Mutating a minibinder against a Polynucleobacter protein E-like domain

The target was a surface-adhesin protein E-like domain-containing protein from Polynucleobacter: MNKILAGLLILIYQVLGIQNAHAYLQAVPGYVGDGSLYLETYSIVRNGSSASLMYVENFNQPQAYGSKTYLSKATEVRLDCSGKRIFALAEAFYSQADLQGSLLGRFPLRDEFGSTPAPGSWNDNLLNLGCGFSL

The starting binder was a 65-residue helical miniprotein: MRMRAKDIIDALRAALQRLADAGLDPKDPQTMQNARFIVRMEYGNRVTVQDVNAGMEIVRREVNA

Backbone model:
């Protein structure tokens, strides 16, 4: 078999794999602060008028975590799509960006009343993306 | 419009009180973490993680005084 042809096929496969990995991440418009936020689109689970998802925050500067620091945080939420409310489920803190490095801690959160995002805010956009509105 | 530090502190106090009323320990760091999440969700673009962390340090000192 031609070694040049096999090498080209491997390169094409690697490029396609890189593109597919990035296609699972969606920026959430309106995020403010020194960093970035993206929605992990394959984390979206819908059940009737409820949904859940995970989003990731990356920080440009280290954030304090006791005697350690974190550069990224994963947040899991439940969405009430009909009531337009967001509820905390859990947060997890990682030492490097993009949930890399060490898991410093994972914490369940409890807020049975939830929060209603202001229209047009990043958390309103997050809710709409998770609920399948206005895409 | 970004919230002023005083207003962020007031929001954190209110969120922490709501959690305490629901039976969570307001001195527990995990309860304080939940209060920060609530404020960020309620105020969205008007606050940052950094603003809320700074405000929560002030509230933490009050609660632990």

The site spanned the target's strands, neighbouring loops and a helical stretch bearing Trp122 and Asn123. From the binder's second helix, Phe37 lay on target Thr75, Val77, Ile86, Phe87 and Ala88, Met41 sat among Ile86, Ser115, Trp122 and Asn123, and Arg40 paired with Glu57. Further along, binder Val49 met target Phe59. All structures and binding effects here were computed, and none was measured. Each candidate was made from the baseline, the best design up to that point.

The first candidate changed arginine 18 to glutamate, and its predicted binding was far weaker than the starting design's. From the first helix, Arg18 had only grazed target Phe113, Gly114 and Ser115, yet the mutant found no reliable pose. Such light contacts did not explain the loss, though the charge reversal may have mattered.

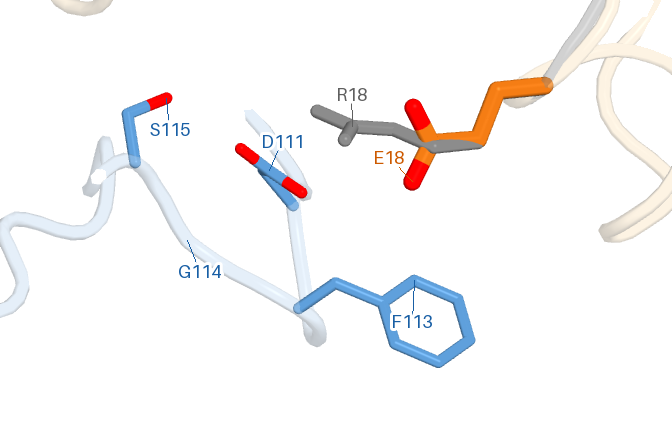
Arginine 18 to glutamate, overlaid on the earlier pose near target Asp111, Phe113 and Ser115, with the old side chain gray, the new one orange and target residues blue. These views use one predicted model apiece and draw its polar contacts as dashes; the discussion ignores those that don't recur across predictions.

Against the baseline, leucine 24 to glutamate, methionine 41 to phenylalanine and valine 49 to isoleucine together likely lost on binding. Glu24 gained a salt bridge to target Arg110, Ile49 stayed on Phe59, and Phe41 reached Val77 and Ala88 while keeping its backbone hydrogen bond to Asn123. However, binder Phe37 lost Val77, and Gln30 and Gln33 left Phe107. The new ring may have crowded Phe37, but no mutation was tested alone.

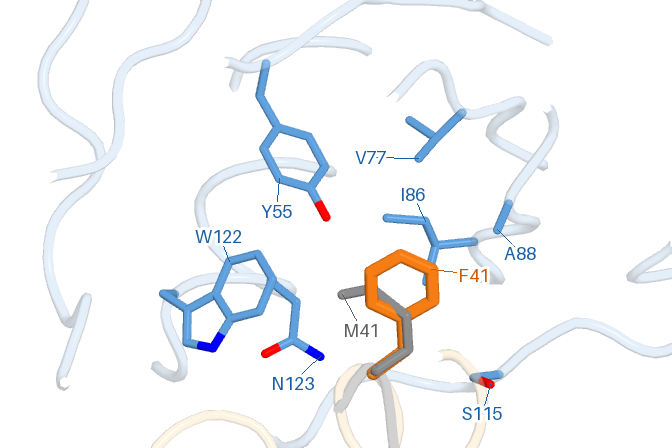
Methionine 41 to phenylalanine among target Val77, Ile86, Ala88, Trp122 and Asn123.

When arginine 18 to tyrosine, arginine 40 to threonine and glycine 44 to serine were modeled, the complex was severely destabilized. No dependable pose emerged. Threonine could not supply Arg40's salt bridge to target Glu57, and serine added a side chain in the loop beside Trp122. Either could have contributed, as could losing Arg18.

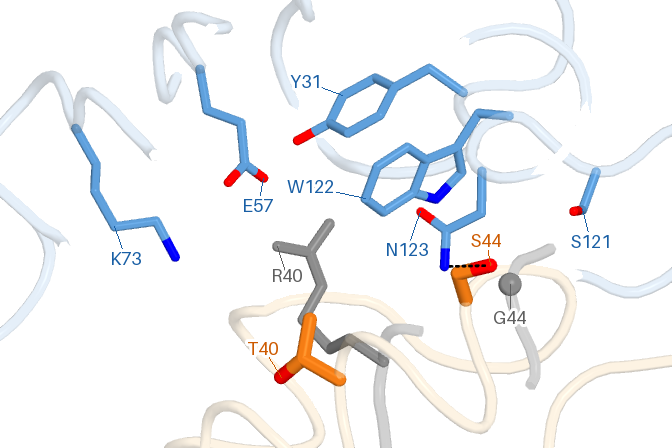
Glycine 44 to serine and arginine 40 to threonine, with target Glu57, Lys73 and Trp122.

Predicted binding for leucine 19 to glutamate, phenylalanine 37 to proline and glutamate 42 to serine fell far below the baseline. The complex could not be placed with confidence. Leu19 and Glu42 had hardly met the target, so proline was the natural suspect, since it removed the ring covering the strands and tends to break helices.

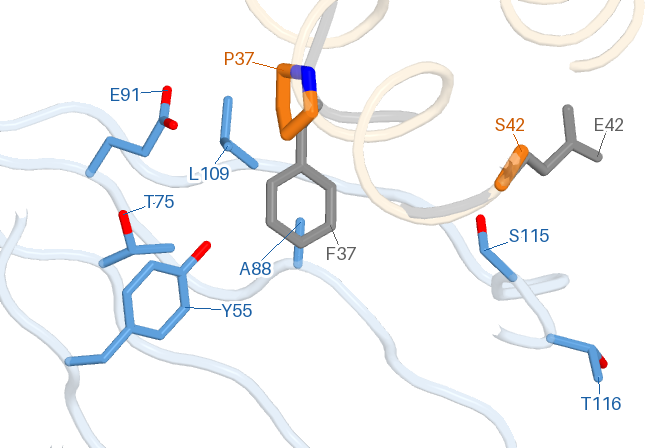
Phenylalanine 37 to proline and glutamate 42 to serine, overlaid on the earlier pose by target Thr75, Ala88 and Ser115.

Glutamine 33 to serine, isoleucine 38 to leucine and valine 49 to leucine likely beat the baseline on binding. Gln33 had rested on target Phe93 and Phe107, whereas the short Ser33 hydrogen-bonded to Glu91. Leu38 remained marginal near Asp111 and Ser115, Leu49 kept Phe59, and binder Arg40 slipped off Trp122. The new hydrogen bond may have helped, but the credit could not be divided. All three mutations entered the baseline.

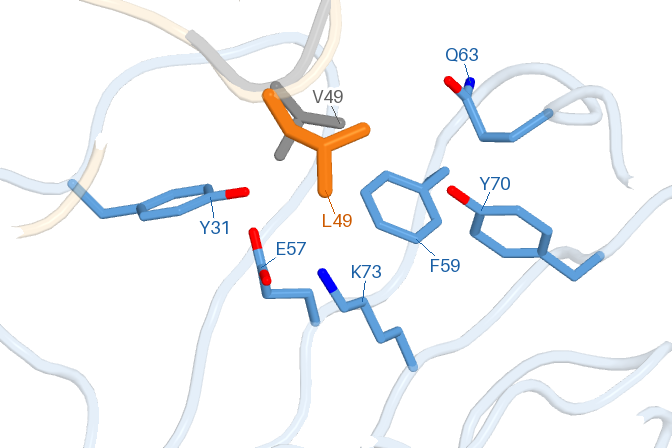
Valine 49 to leucine beside target Phe59, Gln63 and Tyr70.

With leucine 24 to isoleucine, serine 33 to histidine and leucine 38 to valine, the modeled complex was greatly destabilized. Ile24 lost a faint contact with target Arg110 and Val38 stayed peripheral. His33 still bonded to Glu91, and binder Arg36 even gained a salt bridge there. These contacts did not account for the drop.

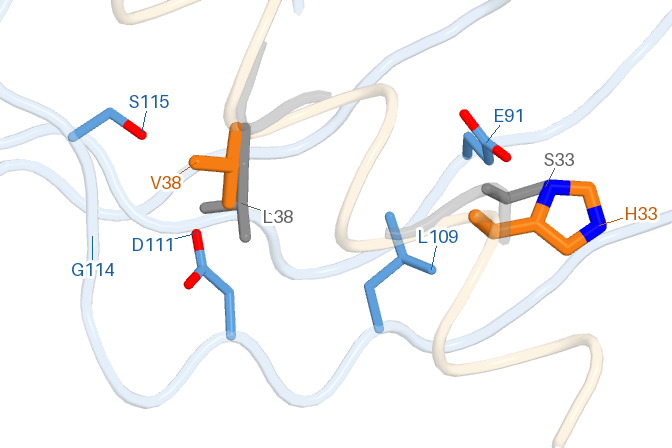
Serine 33 to histidine and leucine 38 to valine, with target Glu91, Asp111 and Ser115.

The candidate carrying arginine 2 to phenylalanine, glycine 44 to histidine and glutamine 50 to arginine was predicted to bind far less well than the baseline. It had no trustworthy pose. Arg2 had made no lasting target contact and Gln50 only glancing ones, but Gly44 now had a backbone hydrogen bond to target Trp122 that a bulky ring might have disturbed.

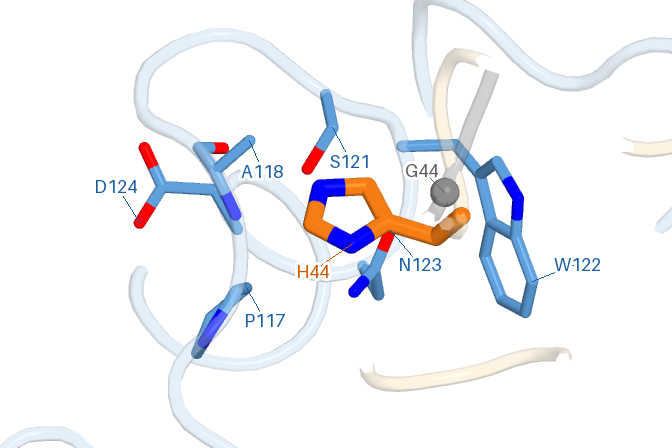
Glycine 44 to histidine, overlaid on the earlier pose near target Ser121, Trp122 and Asn123.

Glycine 44 to lysine, on its own, likely lost heavily to the baseline on binding. Again no reliable pose formed. Glycine takes little room and allows backbone angles that other residues resist, and the loop probably needed one or both properties to approach target Trp122.

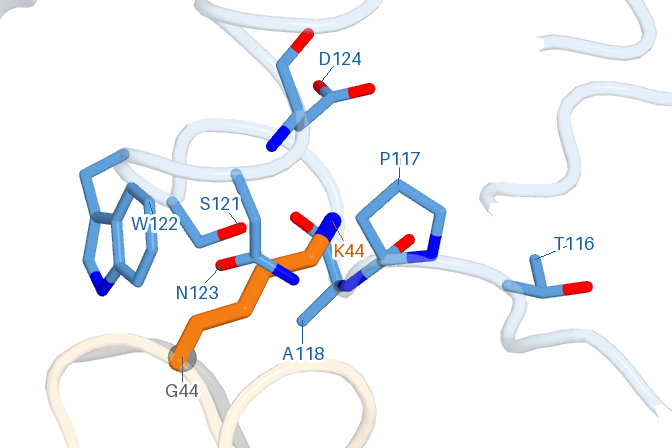
Lysine in place of glycine 44, overlaid on the earlier pose by target Pro117, Ser121 and Trp122.

Modeling glutamine 30 to phenylalanine, alanine 35 to leucine and asparagine 45 to aspartate gave a much less stable complex. Phe30 stayed on target Phe107, and Leu35 did not engage the target. Asp45 touched Val32 and Ser121 but lacked Asn45's hydrogen bond to the Trp122 backbone, plausibly because aspartate has no side-chain donor. Binder Asn34 also left Asp111, and Arg36 paired with Glu91 while nearing the like charge of Lys73, so the cause remained uncertain.

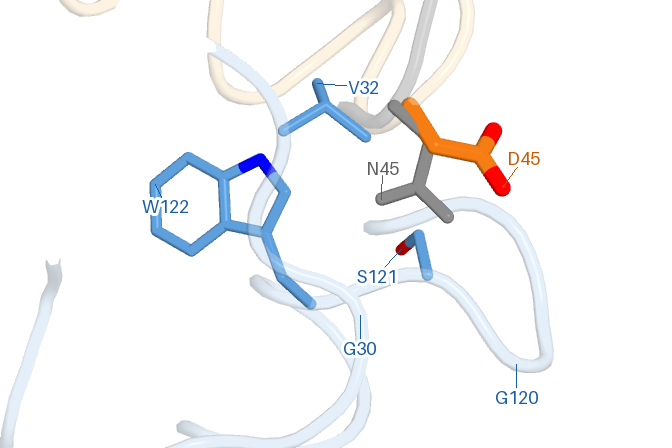
Asparagine 45 to aspartate near target Val32, Ser121 and Trp122.

Binding for asparagine 34 to phenylalanine was computed to be weaker than for the baseline. Asn34 had touched target Leu109 and Asp111 and hydrogen-bonded to the Leu109 backbone. Phe34 instead lay against Arg110, Asp111 and Phe113. Binder Asn45 and Asn53 gained hydrogen bonds, but Phe37 lost target Phe87, suggesting that the large ring had shifted the helix.

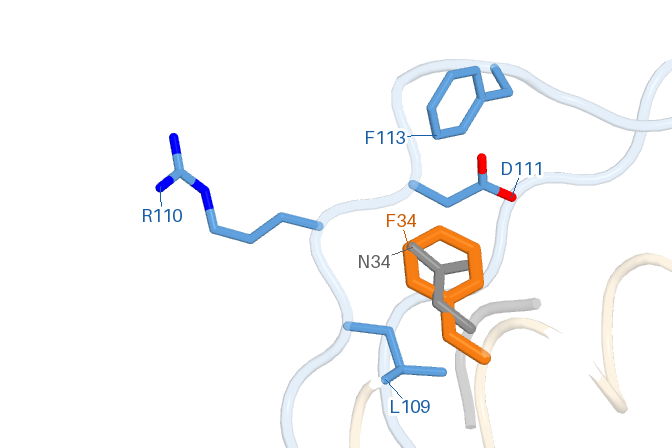
Asparagine 34 to phenylalanine beside target Leu109, Arg110, Asp111 and Phe113.

Against the baseline, phenylalanine 37 to tryptophan likely lost by a wide margin on binding. Trp37 kept all of phenylalanine's target partners and added Asp111, so lost contacts were not the explanation. The larger indole may simply have fitted this shallow strand surface poorly.

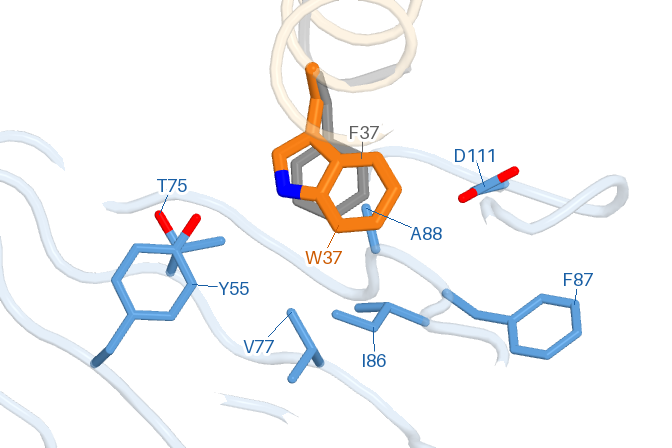
Phenylalanine 37 to tryptophan over target Thr75, Val77, Ile86, Phe87 and Ala88.

When methionine 41 to leucine, glycine 44 to leucine and valine 47 to tyrosine were modeled, the complex was badly destabilized. No convincing pose remained. Val47 had only brushed target Val32, while the other two positions both lay against Trp122, and replacing Gly44 alone had already been enough to lose the pose.

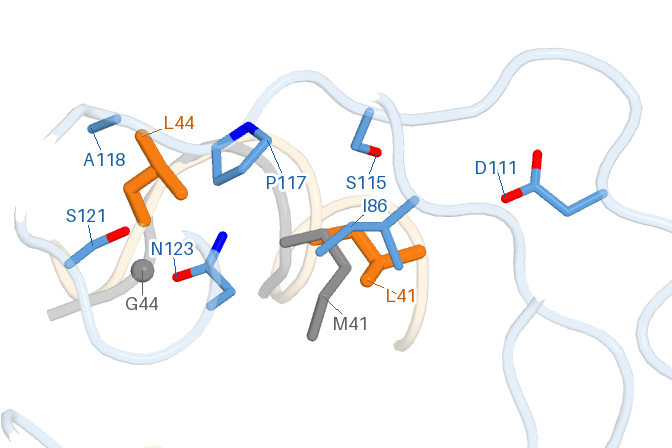
Leucines replacing methionine 41 and glycine 44, overlaid on the earlier pose near target Ile86, Ser115 and Asn123.

Predicted binding for methionine 41 to leucine alone was also far below the baseline. Despite similar size and hydrophobicity, leucine yielded no secure pose. Methionine's unbranched, flexible chain probably threaded among target Ile86, Ser115, Trp122 and Asn123 in a way that a branched one could not.

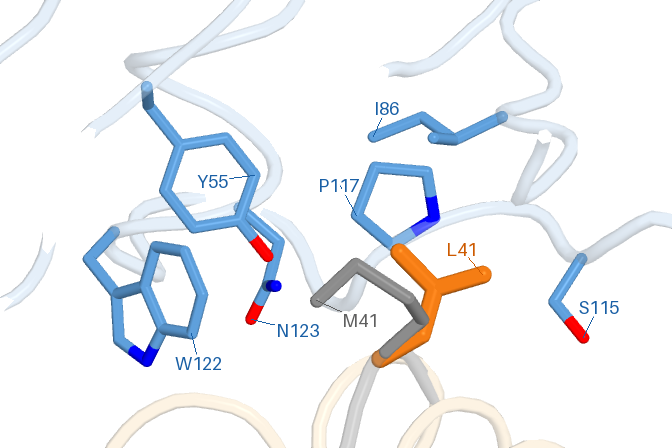
Methionine 41 to leucine among target Ile86, Ser115, Trp122 and Asn123.

Leucine 49 to alanine likely won on binding against the baseline. Ala49 still touched target Phe59, and binder Asn53, one turn along the third helix, gained hydrogen bonds to Gln63 and Tyr70. The smaller side chain may have let that helix settle closer. This candidate became the baseline.

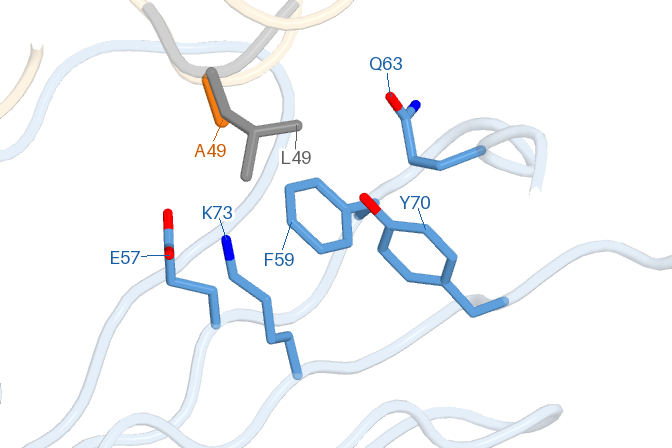
Leucine 49 to alanine beside target Phe59, Gln63 and Tyr70.

When asparagine 34 to leucine was modeled, the complex was stabilized. Leu34 kept target Asp111 but gave up Leu109 and a hydrogen bond, by then to the Arg110 backbone, and binder Leu24 also left Arg110. The contacts alone did not explain the gain. Leucine may have helped by favoring the helix and being easier to bury than asparagine, without phenylalanine's bulk. The mutation was carried forward.

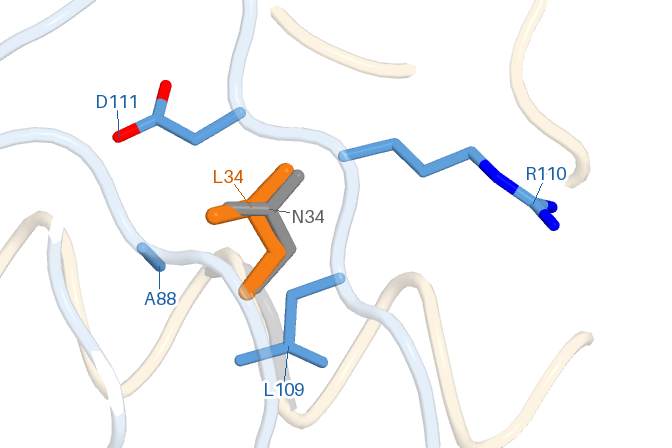
Asparagine 34 to leucine near target Leu109, Arg110 and Asp111.

Serine 33 to tyrosine, phenylalanine 37 to leucine and methionine 41 to tyrosine gave far weaker predicted binding than the baseline. The pose became unreliable. Ser33 by then only skimmed target Glu91 and Leu109, but the other mutations removed the ring on the strands and the flexible chain beside Trp122, either of which could have been costly.

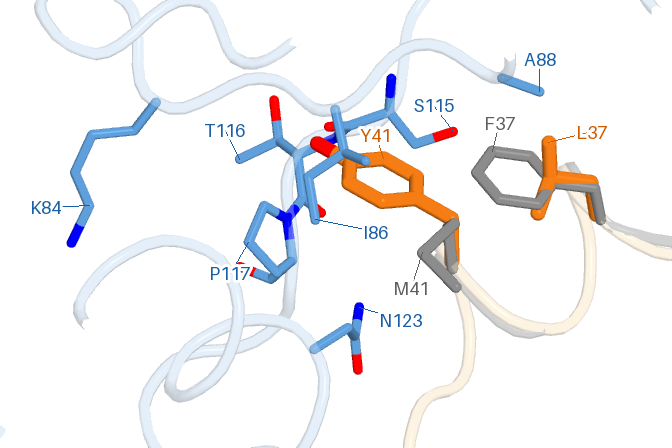
Methionine 41 to tyrosine and phenylalanine 37 to leucine, overlaid on the earlier pose by target Ile86, Ala88 and Asn123.

The best design differed from the start by glutamine 33 to serine, asparagine 34 to leucine, isoleucine 38 to leucine and valine 49 to alanine. It was predicted to bind far better, with a confidently modeled interface: MRMRAKDIIDALRAALQRLADAGLDPKDPQTMSLARFLVRMEYGNRVTAQDVNAGMEIVRREVNA

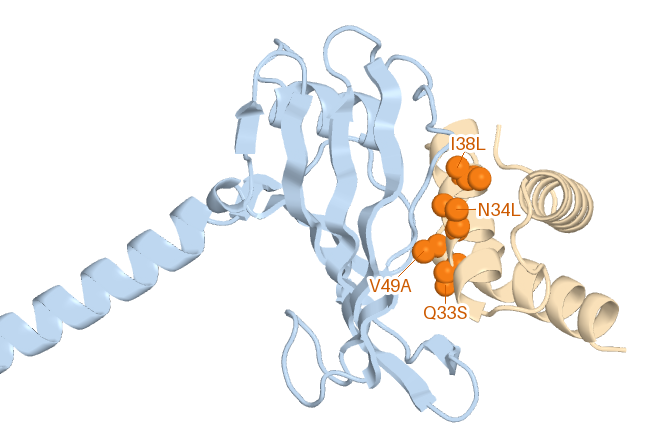
The final complex, with the target pale blue, the binder pale orange and side chains that differ from the start as orange spheres.

The predictions favored an interface built around binder Phe37 on the target's strands and Met41 between Ile86 and Trp122, followed by a loop retaining Gly44. They favored a medium aliphatic side chain at 34 beside Asp111 and a small one at 49 against Phe59, with Asn53 bonding to Gln63 and Tyr70. Arg18 was best left alone, for unclear reasons. Arg40 paired with Glu57, Asn45 bonded to the Trp122 backbone, Ser33 and Leu38 all belonged to the preferred design, though none was tested singly. The changes to avoid were tryptophan at 37, leucine at 41, phenylalanine at 34, glutamate at 18 and probably any side chain at 44. Added bulk or an extra salt bridge did not by itself signal better predicted binding.